Antibody substitutions against a bacterial ferredoxin

A tyrosine stands at the head of an acidic loop on the target, a ferredoxin from bacteria. The site takes in that loop, a short strand, a helical lysine and a neighbouring cysteine-bearing loop. The binder is an antibody Fv. All structures and outcomes here are computed predictions, and real binding may differ.

Target sequence: MQVYKGLNYGGSEWTPKFVASIDPEKCIGCGRCVKVCSQGVLGFGYLDDGEEDRMRASIANKDKCIGCRACGMTCVKKAYSFEPKAV

Starting design: VH: QVQLVQSGAEVKKPGSSVKVSCKASGYTSTLYEINWVRQAPGQGLEWIGQIIIDRGTANYNAKFQGRVTITVDKSTTTAYMELSSLRSEDTAVYFCAGTPERDPYGALEYWGQGTTVTVSS VL: DIQMTQSPSSLSASVGDRVTITCKASQDVGMAVAWYQQKPGKAPKFLIYYADDLAWGVPDRFSGSGSGTDFTLTISSLQPEDFATYFCQQLYTRKGTFGQGTKLEIK

A model of the two together, with the target as the first chain:
């Protein structure tokens, strides 16, 4: 399968891995991923009904993702999945 | 920007009900939810509940769930909070507060001016 | 319920002082804390998202920090308009509980 490839400043190829999902059972709502994302891709939300539902990270603006995977690298619960973009 | 304007002060007797309105104006398409928060005289802030505007889904603080109903009229972007079986301890200023559609932090960014509800015989 | 305990309950300070207000959560809330300013007879004013993100239009003398259970709001050089009551709120659960408030008075 052909996948989208980017170029770094020096012209070397790299394969961006774009955010695909966040496992709500693993996420503890710590916020490290939202702070590390420079592109404003991630946010927070309450996923279920009820007053006791807890905040979890969410993919708010997927179209802004550049595929750097910084959010997954900082996630101590390994809640993220990533995938390349097919061309 | 969004402005929230609430209905006027109410004086109520114990056992009655009060219905407070909260009308949004400005860029109202950017609002995701309306929350209701109260403040008794000299006291802190207490969350009552919220409504998700597009879905009409309400969530309540269990302390109030038997006595509170929150609704929204989408056509006017006006939320309503009705509190029944009023007691003297329900005397407070009642605020509505809005969370923007594209603000995933859940913070209360827009506030109405408050509605004073006094419960006395 | 998650308890949010603010300290001090009140303080007196002078214009130009550095002021620190703390908020302690009864359990780990990550960074899900907001801060509000309230002047007498007014609605609260939103200051800080998610522990340390300033709201639009808030002067940069305000800052927030913390994660887990311990959070701070700092005013680096107090101005006359900053005399107010400050509240923290946990956003970790939908039922967002508030601290009891810290009243900041002119000395």
């Amino acid at each position: 399968m052909q996948v989208y490839k980017g170029l770094n400043y020096g012209g070397s190829e790299w394969t961006p891995k774009f955010v695909a999902s966040i496992d709500p059972e693993k996420c503890i709502g710590c916020g490290r991923c939202v702070k590390v994302c420079s592109q404003g891709v991630l946010g927070f939300g309450y996923l279920d009904d009820g007053e006791e539902d807890r905040m979890r990270a969410s993919i708010a603006n997927k179209d802004k993702c550049i595929g750097c995977r910084a959010c997954g690298m900082t996630c101590v619960k390994k809640a993220y999945s990533f995938e390349p973009k097919a061309v | 920007q969004v402005q929230l304007v609430q209905s006027g002060a109410e004086v109520k007797k114990p056992g009655s009900s009060v219905k407070v309105s909260c009308k949004a104006s400005g860029y109202t398409s950017t609002l995701y939810e309306i929350n209701w928060v109260r403040q008794a005289p000299g006291q802190g802030l207490e969350w009552i509940g919220q409504i998700i505007i597009d879905r009409g889904t309400a969530n309540y603080n269990a302390k109030f769930q038997g006595r509170v109903t929150i609704t929204v009229d989408k056509s006017t972007t006006t939320a309503y909070m009705e509190l029944s079986s009023l007691r003297s301890e329900d005397t407070a200023v009642y605020f509505c507060a809005g969370t923007p559609e594209r603000d995933p932090y859940g913070a209360l960014e827009y506030w109405g001016q408050g509605t004073t509800v006094t419960v006395s015989s | 319920d998650i308890q949010m305990t603010q300290s001090p309950s009140s303080l007196s300070a002078s214009v130009g002082d550095r002021v620190t207000i703390t908020c302690k959560a009864s359990q780990d809330v990550g960074m899900a804390v907001a801060w509000y300013q309230q002047k007498p007879g007014k609605a609260p004013k939103f200051l800080i998202y998610y522990a340390d993100d300033l709201a639009w239009g808030v002067p940069d003398r305000f800052s927030g920090s913390g994660s887990g259970t311990d959070f701070t709001l700092t005013i680096s050089s107090l101005q006359p308009e900053d005399f107010a009551t400050y509240f923290c709120q946990q956003l970790y659960t939908r039922k967002g509980t508030f601290g009891q408030g810290t009243k900041l008075e002119i000395k």

Numbering runs sequentially along each chain, with no antibody scheme applied. Binder residues are marked heavy-chain or light-chain, and unmarked residues are the target's. Each variant is built on and compared with the reference, the best design up to that point.

1. Does a variant with tyrosine in place of heavy-chain Pro104, threonine in place of light-chain Asp53, phenylalanine in place of light-chain Tyr92 and leucine in place of light-chain Lys95 retain less affinity than the starting design? Yes, it is predicted to retain less. In the reference, the proline lies against Gly43, the tyrosine against Arg54, and the aspartate and lysine form salt bridges with Lys35 and Glu51, respectively. Neutral replacements cannot keep those bridges, which may explain the loss, but the variant's placement is uncertain and no substitution can be singled out.

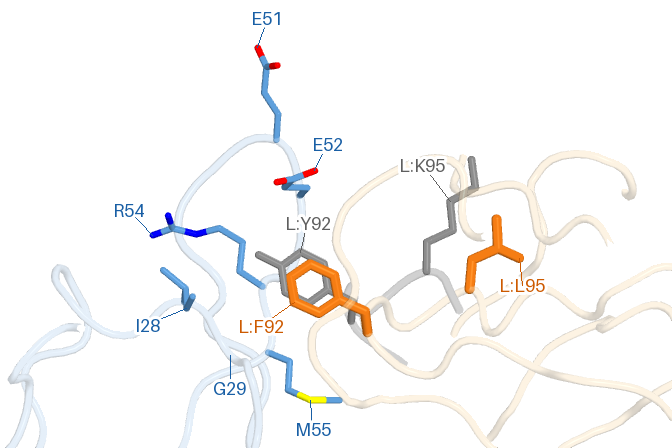
Phenylalanine in place of light-chain Tyr92 and leucine in place of light-chain Lys95 near Glu51, Arg54 and Met55, with old side chains gray, new ones orange and target residues blue. Only one of the repeated predictions is pictured each time, with dashes for its possible hydrogen bonds; only those that persist from model to model count as bonds in the text.

2. Does asparagine in place of heavy-chain Pro104, by itself, sacrifice binding strength? No, predicted strength is about the same, and the reference stays. This CDR-H3 proline touches Gly43 and shares a backbone hydrogen bond with Phe44, whereas asparagine makes no lasting contact. The proline's contacts therefore seem to contribute little.

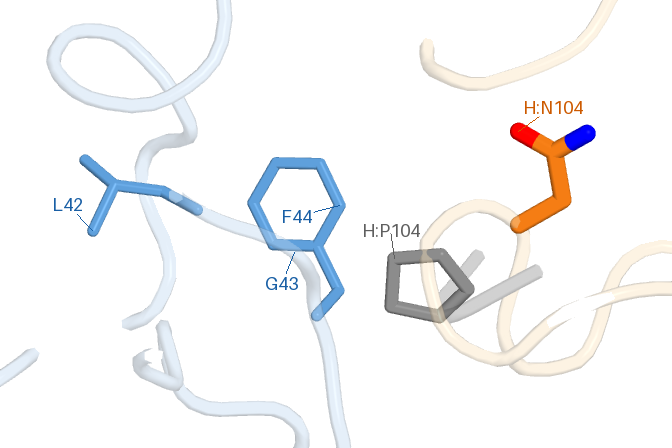
Asparagine in place of heavy-chain Pro104, beside Gly43 and Phe44.

3. Is histidine in place of heavy-chain Asn59 something I'd regret ordering? Probably, since predicted binding gets far worse. The asparagine, in CDR-H2, hydrogen-bonds to the backbone of Gly50 in the acidic loop. A histidine ring may be unable to reproduce that geometry, though the variant has no reliable placement to confirm it.

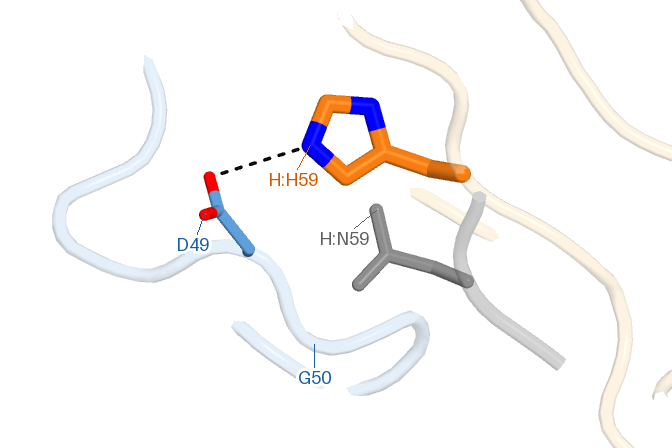
Histidine in place of heavy-chain Asn59, beside Asp49 and Gly50.

4. Suppose tyrosine were introduced in place of light-chain Leu91: what would happen to binding? It is predicted to improve, and this variant becomes the reference. The CDR-L3 backbone keeps its hydrogen bond to Tyr46, while the new ring reaches Met55. Light-chain Tyr50 also settles against Lys35. Aromatic rings pair well with methionine's flexible, sulfur-bearing side chain, so the added packing is a likely source of the gain.

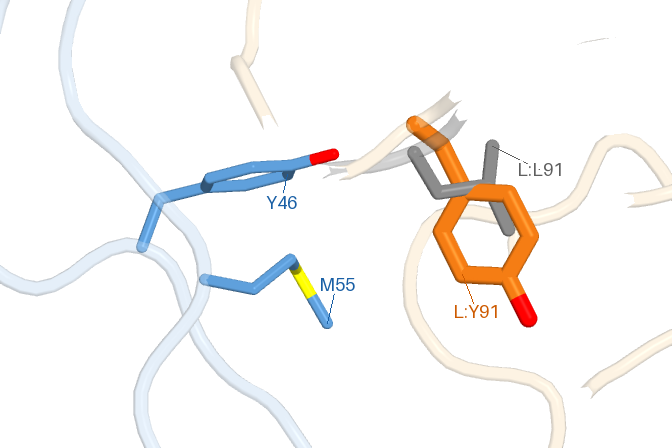
Tyrosine in place of light-chain Leu91, with Tyr46 and Met55.

5. I'm curious: with arginine in place of light-chain Thr93, is the target predicted to be bound more firmly? No, it is expected to be held about as firmly, so the reference stands. Threonine's backbone hydrogen bond to Tyr46 disappears, as does the contact between light-chain Tyr50 and Lys35. Arginine instead bonds to the backbone of Glu52 and lies along Glu52 and Arg54, bringing two positive charges close together. Gains and costs appear to cancel.

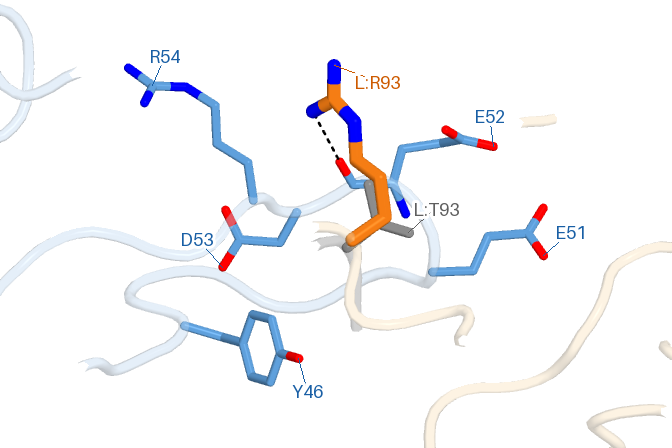
Arginine in place of light-chain Thr93, among Tyr46, Glu52 and Arg54.

6. Does the variant with tyrosine in place of light-chain Thr93 retain less affinity than the reference? Yes, its computed affinity is lower. Like arginine, tyrosine rests on Glu52 and Arg54 and gives up the bond to Tyr46, but it forms none to Glu52, which may leave the loss unpaid. New contacts elsewhere, from heavy-chain Thr57 and heavy-chain Asn59 to Asp49 and from light-chain Tyr92 to Arg54, do not rescue it.

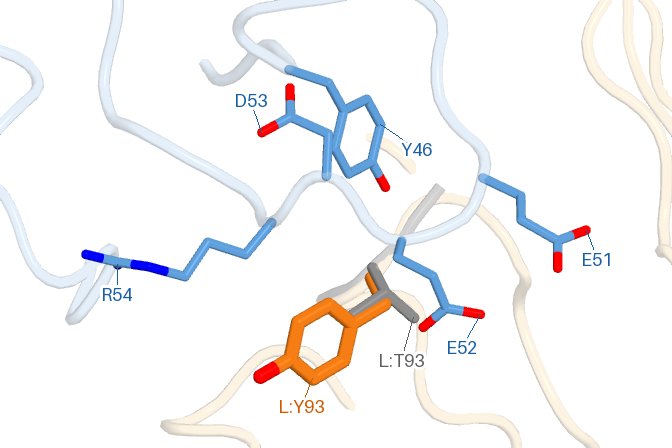
Tyrosine in place of light-chain Thr93, among Tyr46, Glu52 and Arg54.

7. Does tryptophan in place of light-chain Arg94 sacrifice binding strength? Yes, a great deal of predicted strength is lost. This CDR-L3 arginine lies against Tyr46 and Glu51, hydrogen-bonds to the backbones of Asp48 and Gly50, and forms a salt bridge with Asp53. Its own backbone pairs with those of Glu51 and Asp53. The variant cannot be placed with confidence, plausibly because a bulky, neutral ring supplies neither the charge nor the spread of hydrogen-bond donors that suits this loop.

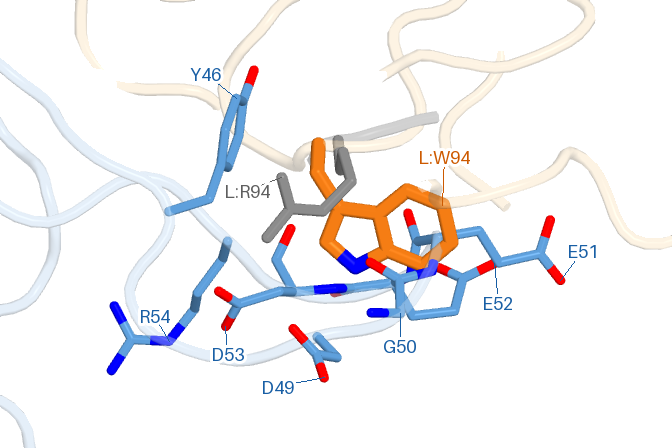
Tryptophan in place of light-chain Arg94, laid onto the earlier design's pose near Tyr46, Gly50, Glu51 and Asp53.

8. Would I regret ordering threonine in place of heavy-chain Asn59? Probably, as modelled binding gets worse. The asparagine both touches Gly50 and bonds to its backbone, while the threonine variant's position is unclear. With a larger and a shorter polar residue both faring worse, the length and shape of the amide side chain seem to matter.

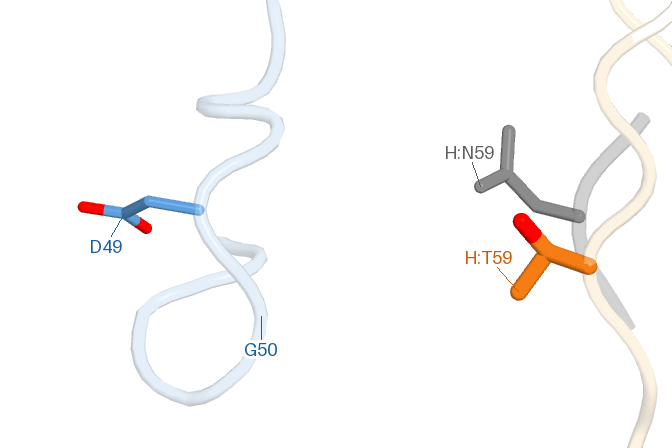
Threonine in place of heavy-chain Asn59, beside Asp49 and Gly50.

9. Suppose the binder had tyrosine in place of heavy-chain Arg55, aspartate in place of heavy-chain Tyr105, asparagine in place of light-chain Asp53 and leucine in place of light-chain Tyr91: what would happen? Binding is expected to weaken sharply. The arginine has no stable contact in the reference, but the other substitutions remove a ring on Phe44, a charge paired with Lys35 and the ring on Met55. Any of these could contribute, and no trustworthy structure emerges to separate them.

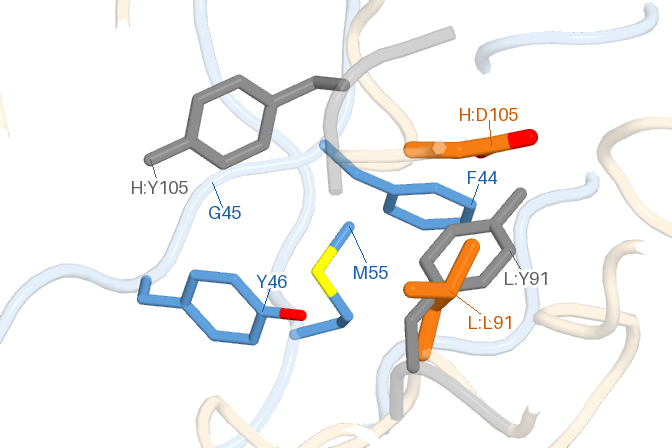
Aspartate in place of heavy-chain Tyr105 and leucine in place of light-chain Tyr91, laid onto the earlier design's pose near Phe44, Tyr46 and Met55.

10. I wonder, with tyrosine in place of light-chain Gly30, is the target expected to be bound more firmly? Yes, the prediction is firmer binding, and this variant is the new reference. The CDR-L1 glycine makes no steady contact, whereas tyrosine lies against Ile28 and Cys30. Covering this nonpolar patch apparently outweighs the accompanying loss of contact between light-chain Tyr50 and Lys35.

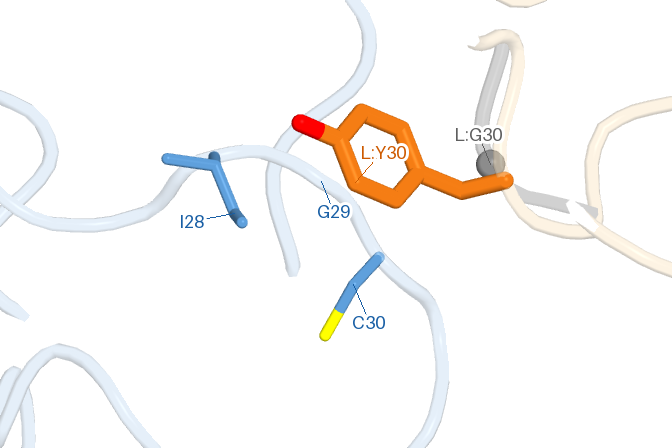
Tyrosine in place of light-chain Gly30, with Ile28, Gly29 and Cys30.

11. Does a heavy-chain variant with aspartate in place of its Glu33, tyrosine in place of its Asp103, asparagine in place of its Pro104 and glutamate in place of its Tyr105 retain less affinity? No, it is predicted to hold more, and all four substitutions pass into the reference. Heavy-chain Tyr105 rested on Gly43 and Phe44. Its replacement pairs backbones with Phe44, lies along Gly45 and Tyr46, and hydrogen-bonds to the Tyr46 backbone.

Heavy-chain Tyr103 and heavy-chain Asn104 only graze Phe44, where their predecessors had no stable contact, and heavy-chain Asp33 loses a faint touch on Tyr46. Glutamate's polar fit to the exposed strand backbone is a plausible explanation, but it is never tested alone.

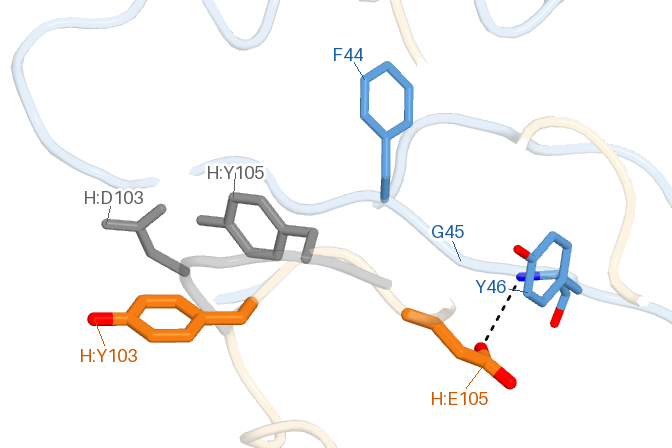
Glutamate in place of heavy-chain Tyr105 and tyrosine in place of heavy-chain Asp103 near Phe44, Gly45 and Tyr46, with the old binder laid onto the new pose.

12. Is strength sacrificed with threonine in place of heavy-chain Asn104, arginine in place of light-chain Tyr50, leucine in place of light-chain Tyr92 and serine in place of light-chain Thr93? Yes, computed strength falls. Arginine stays on Val34 and bonded to Lys35, but loses the CDR-L2 ring's packing against Lys35 and Phe44. Leucine keeps the backbone bond to Met55, yet loses the bond to Ile28 and the packing on Gly29, Arg54 and Met55. Serine preserves the Tyr46 bond. Threonine takes over the Phe44 backbone bond from heavy-chain Glu105, which also leaves Gly45. Lost aromatic coverage may be the main cost, despite new light-chain contacts with Gly29 and Gly31.

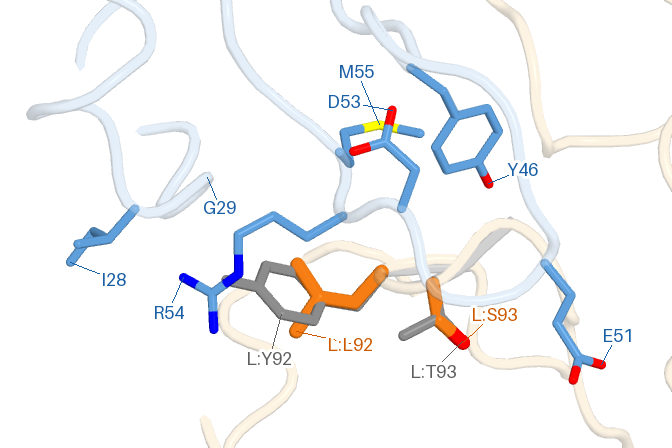
Leucine in place of light-chain Tyr92 and serine in place of light-chain Thr93, near Ile28, Tyr46, Arg54 and Met55.

13. Would I regret ordering phenylalanine in place of heavy-chain Asn104, glycine in place of light-chain Tyr30, serine in place of light-chain Tyr50 and serine in place of light-chain Thr93? Very likely, because predicted binding is much worse. Glycine gives up the packing on Ile28 and Cys30, and light-chain Ser50 keeps only a backbone bond to Lys35. Phenylalanine merely brushes Phe44, as asparagine did, and light-chain Ser93 retains the Tyr46 bond. Heavy-chain Glu105 again loses its hold on Phe44 and Gly45. A new backbone bond from light-chain Met31 to Cys30 seems too little to offset these losses.

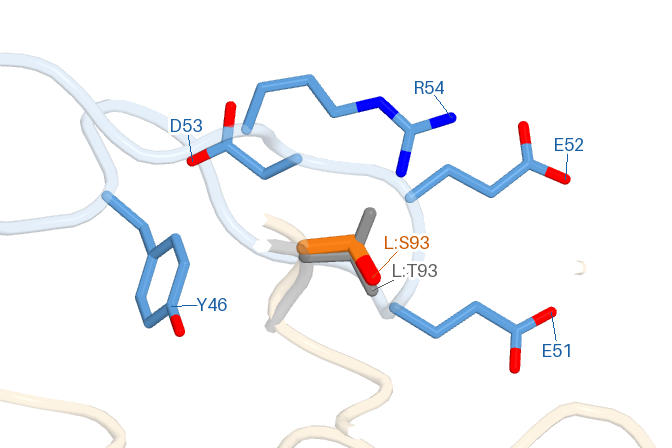
Serine in place of light-chain Thr93, among Tyr46, Glu52 and Arg54.

14. What would happen to binding with asparagine in place of heavy-chain Thr57, glutamate in place of heavy-chain Gly106, valine in place of light-chain Tyr91 and phenylalanine in place of light-chain Arg94? It is expected to weaken greatly. The original heavy-chain residues only skim Asp49 and Tyr46, while the light-chain pair covers Met55 and grips the acidic loop. No dependable complex is predicted. Losing the arginine is a strong suspect, given the result with tryptophan, though the other substitutions may add to the damage.

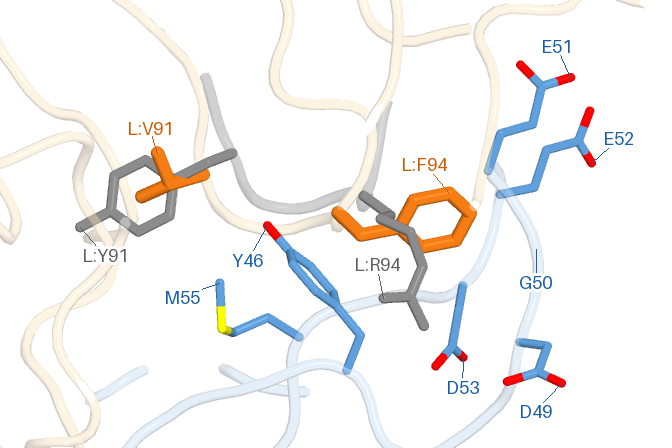
Phenylalanine in place of light-chain Arg94 and valine in place of light-chain Tyr91, laid onto the earlier design's pose near Tyr46, Asp53 and Met55.

15. I'd like to know: is the target predicted to be bound more firmly with proline in place of heavy-chain Asn104, tyrosine in place of heavy-chain Glu105, glycine in place of light-chain Tyr30 and leucine in place of light-chain Tyr91? No, it is expected to be held far less firmly. All four restore starting residues. Proline and tyrosine rest on Phe44, but glutamate's hydrogen bonds to the strand and Tyr46 are gone. Glycine scarcely reaches Cys30, and leucine keeps the Tyr46 bond without covering Met55. Light-chain Tyr92 also leaves Met55, while light-chain Tyr50 gains Gly31. The result fits the earlier gains, without showing each substitution's share.

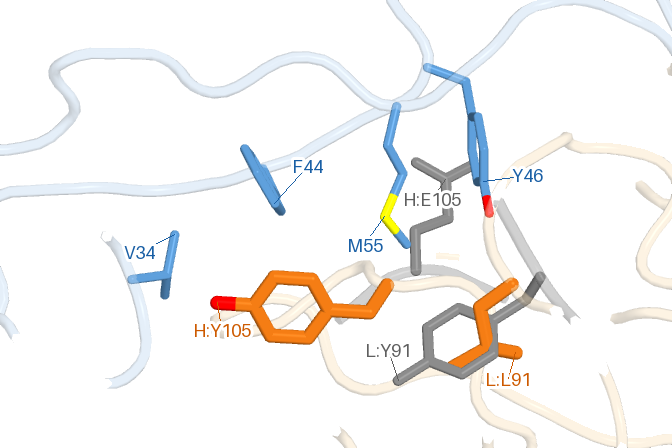
Tyrosine in place of heavy-chain Glu105 and leucine in place of light-chain Tyr91 near Phe44, Tyr46 and Met55, with the old binder laid onto the new pose.

The best design is variant 11, which carries Asp33, Tyr103, Asn104 and Glu105 in the heavy chain and Tyr30 and Tyr91 in the light chain. It is predicted to bind far better than the starting design, with moderate confidence in the modelled interface.

Final design: VH: QVQLVQSGAEVKKPGSSVKVSCKASGYTSTLYDINWVRQAPGQGLEWIGQIIIDRGTANYNAKFQGRVTITVDKSTTTAYMELSSLRSEDTAVYFCAGTPERYNEGALEYWGQGTTVTVSS VL: DIQMTQSPSSLSASVGDRVTITCKASQDVYMAVAWYQQKPGKAPKFLIYYADDLAWGVPDRFSGSGSGTDFTLTISSLQPEDFATYFCQQYYTRKGTFGQGTKLEIK

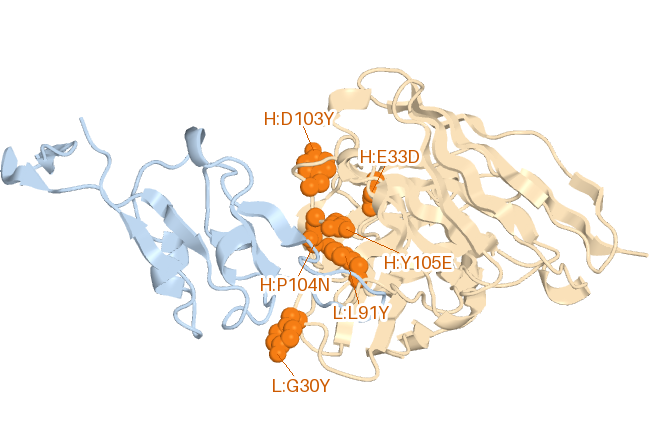
The whole final complex, with the target pale blue, the binder pale orange and side chains that differ from the start shown as orange spheres.

At the acidic loop, the predictions favor precise polar partners: light-chain Arg94 for Asp53 and the surrounding backbone, and heavy-chain Asn59 for Gly50. On the less polar surfaces they favor tyrosines, at light-chain 30 for Ile28 and Cys30 and at light-chain 91 for Met55. Support comes only from combined substitutions for light-chain Tyr50 over Val34 and Phe44, light-chain Tyr92 over Arg54 and Met55, and heavy-chain Glu105 along Phe44 to Tyr46. Light-chain Asp52 and light-chain Asp53 supply negative charge for Lys35, though neither is tested alone.

Heavy-chain 104 accepts proline or asparagine, and light-chain 93 accepts threonine or arginine. The predictions argue against aromatic rings at light-chain 93 or 94, against replacing heavy-chain Asn59, and against stripping away the light-chain tyrosines that cover the target.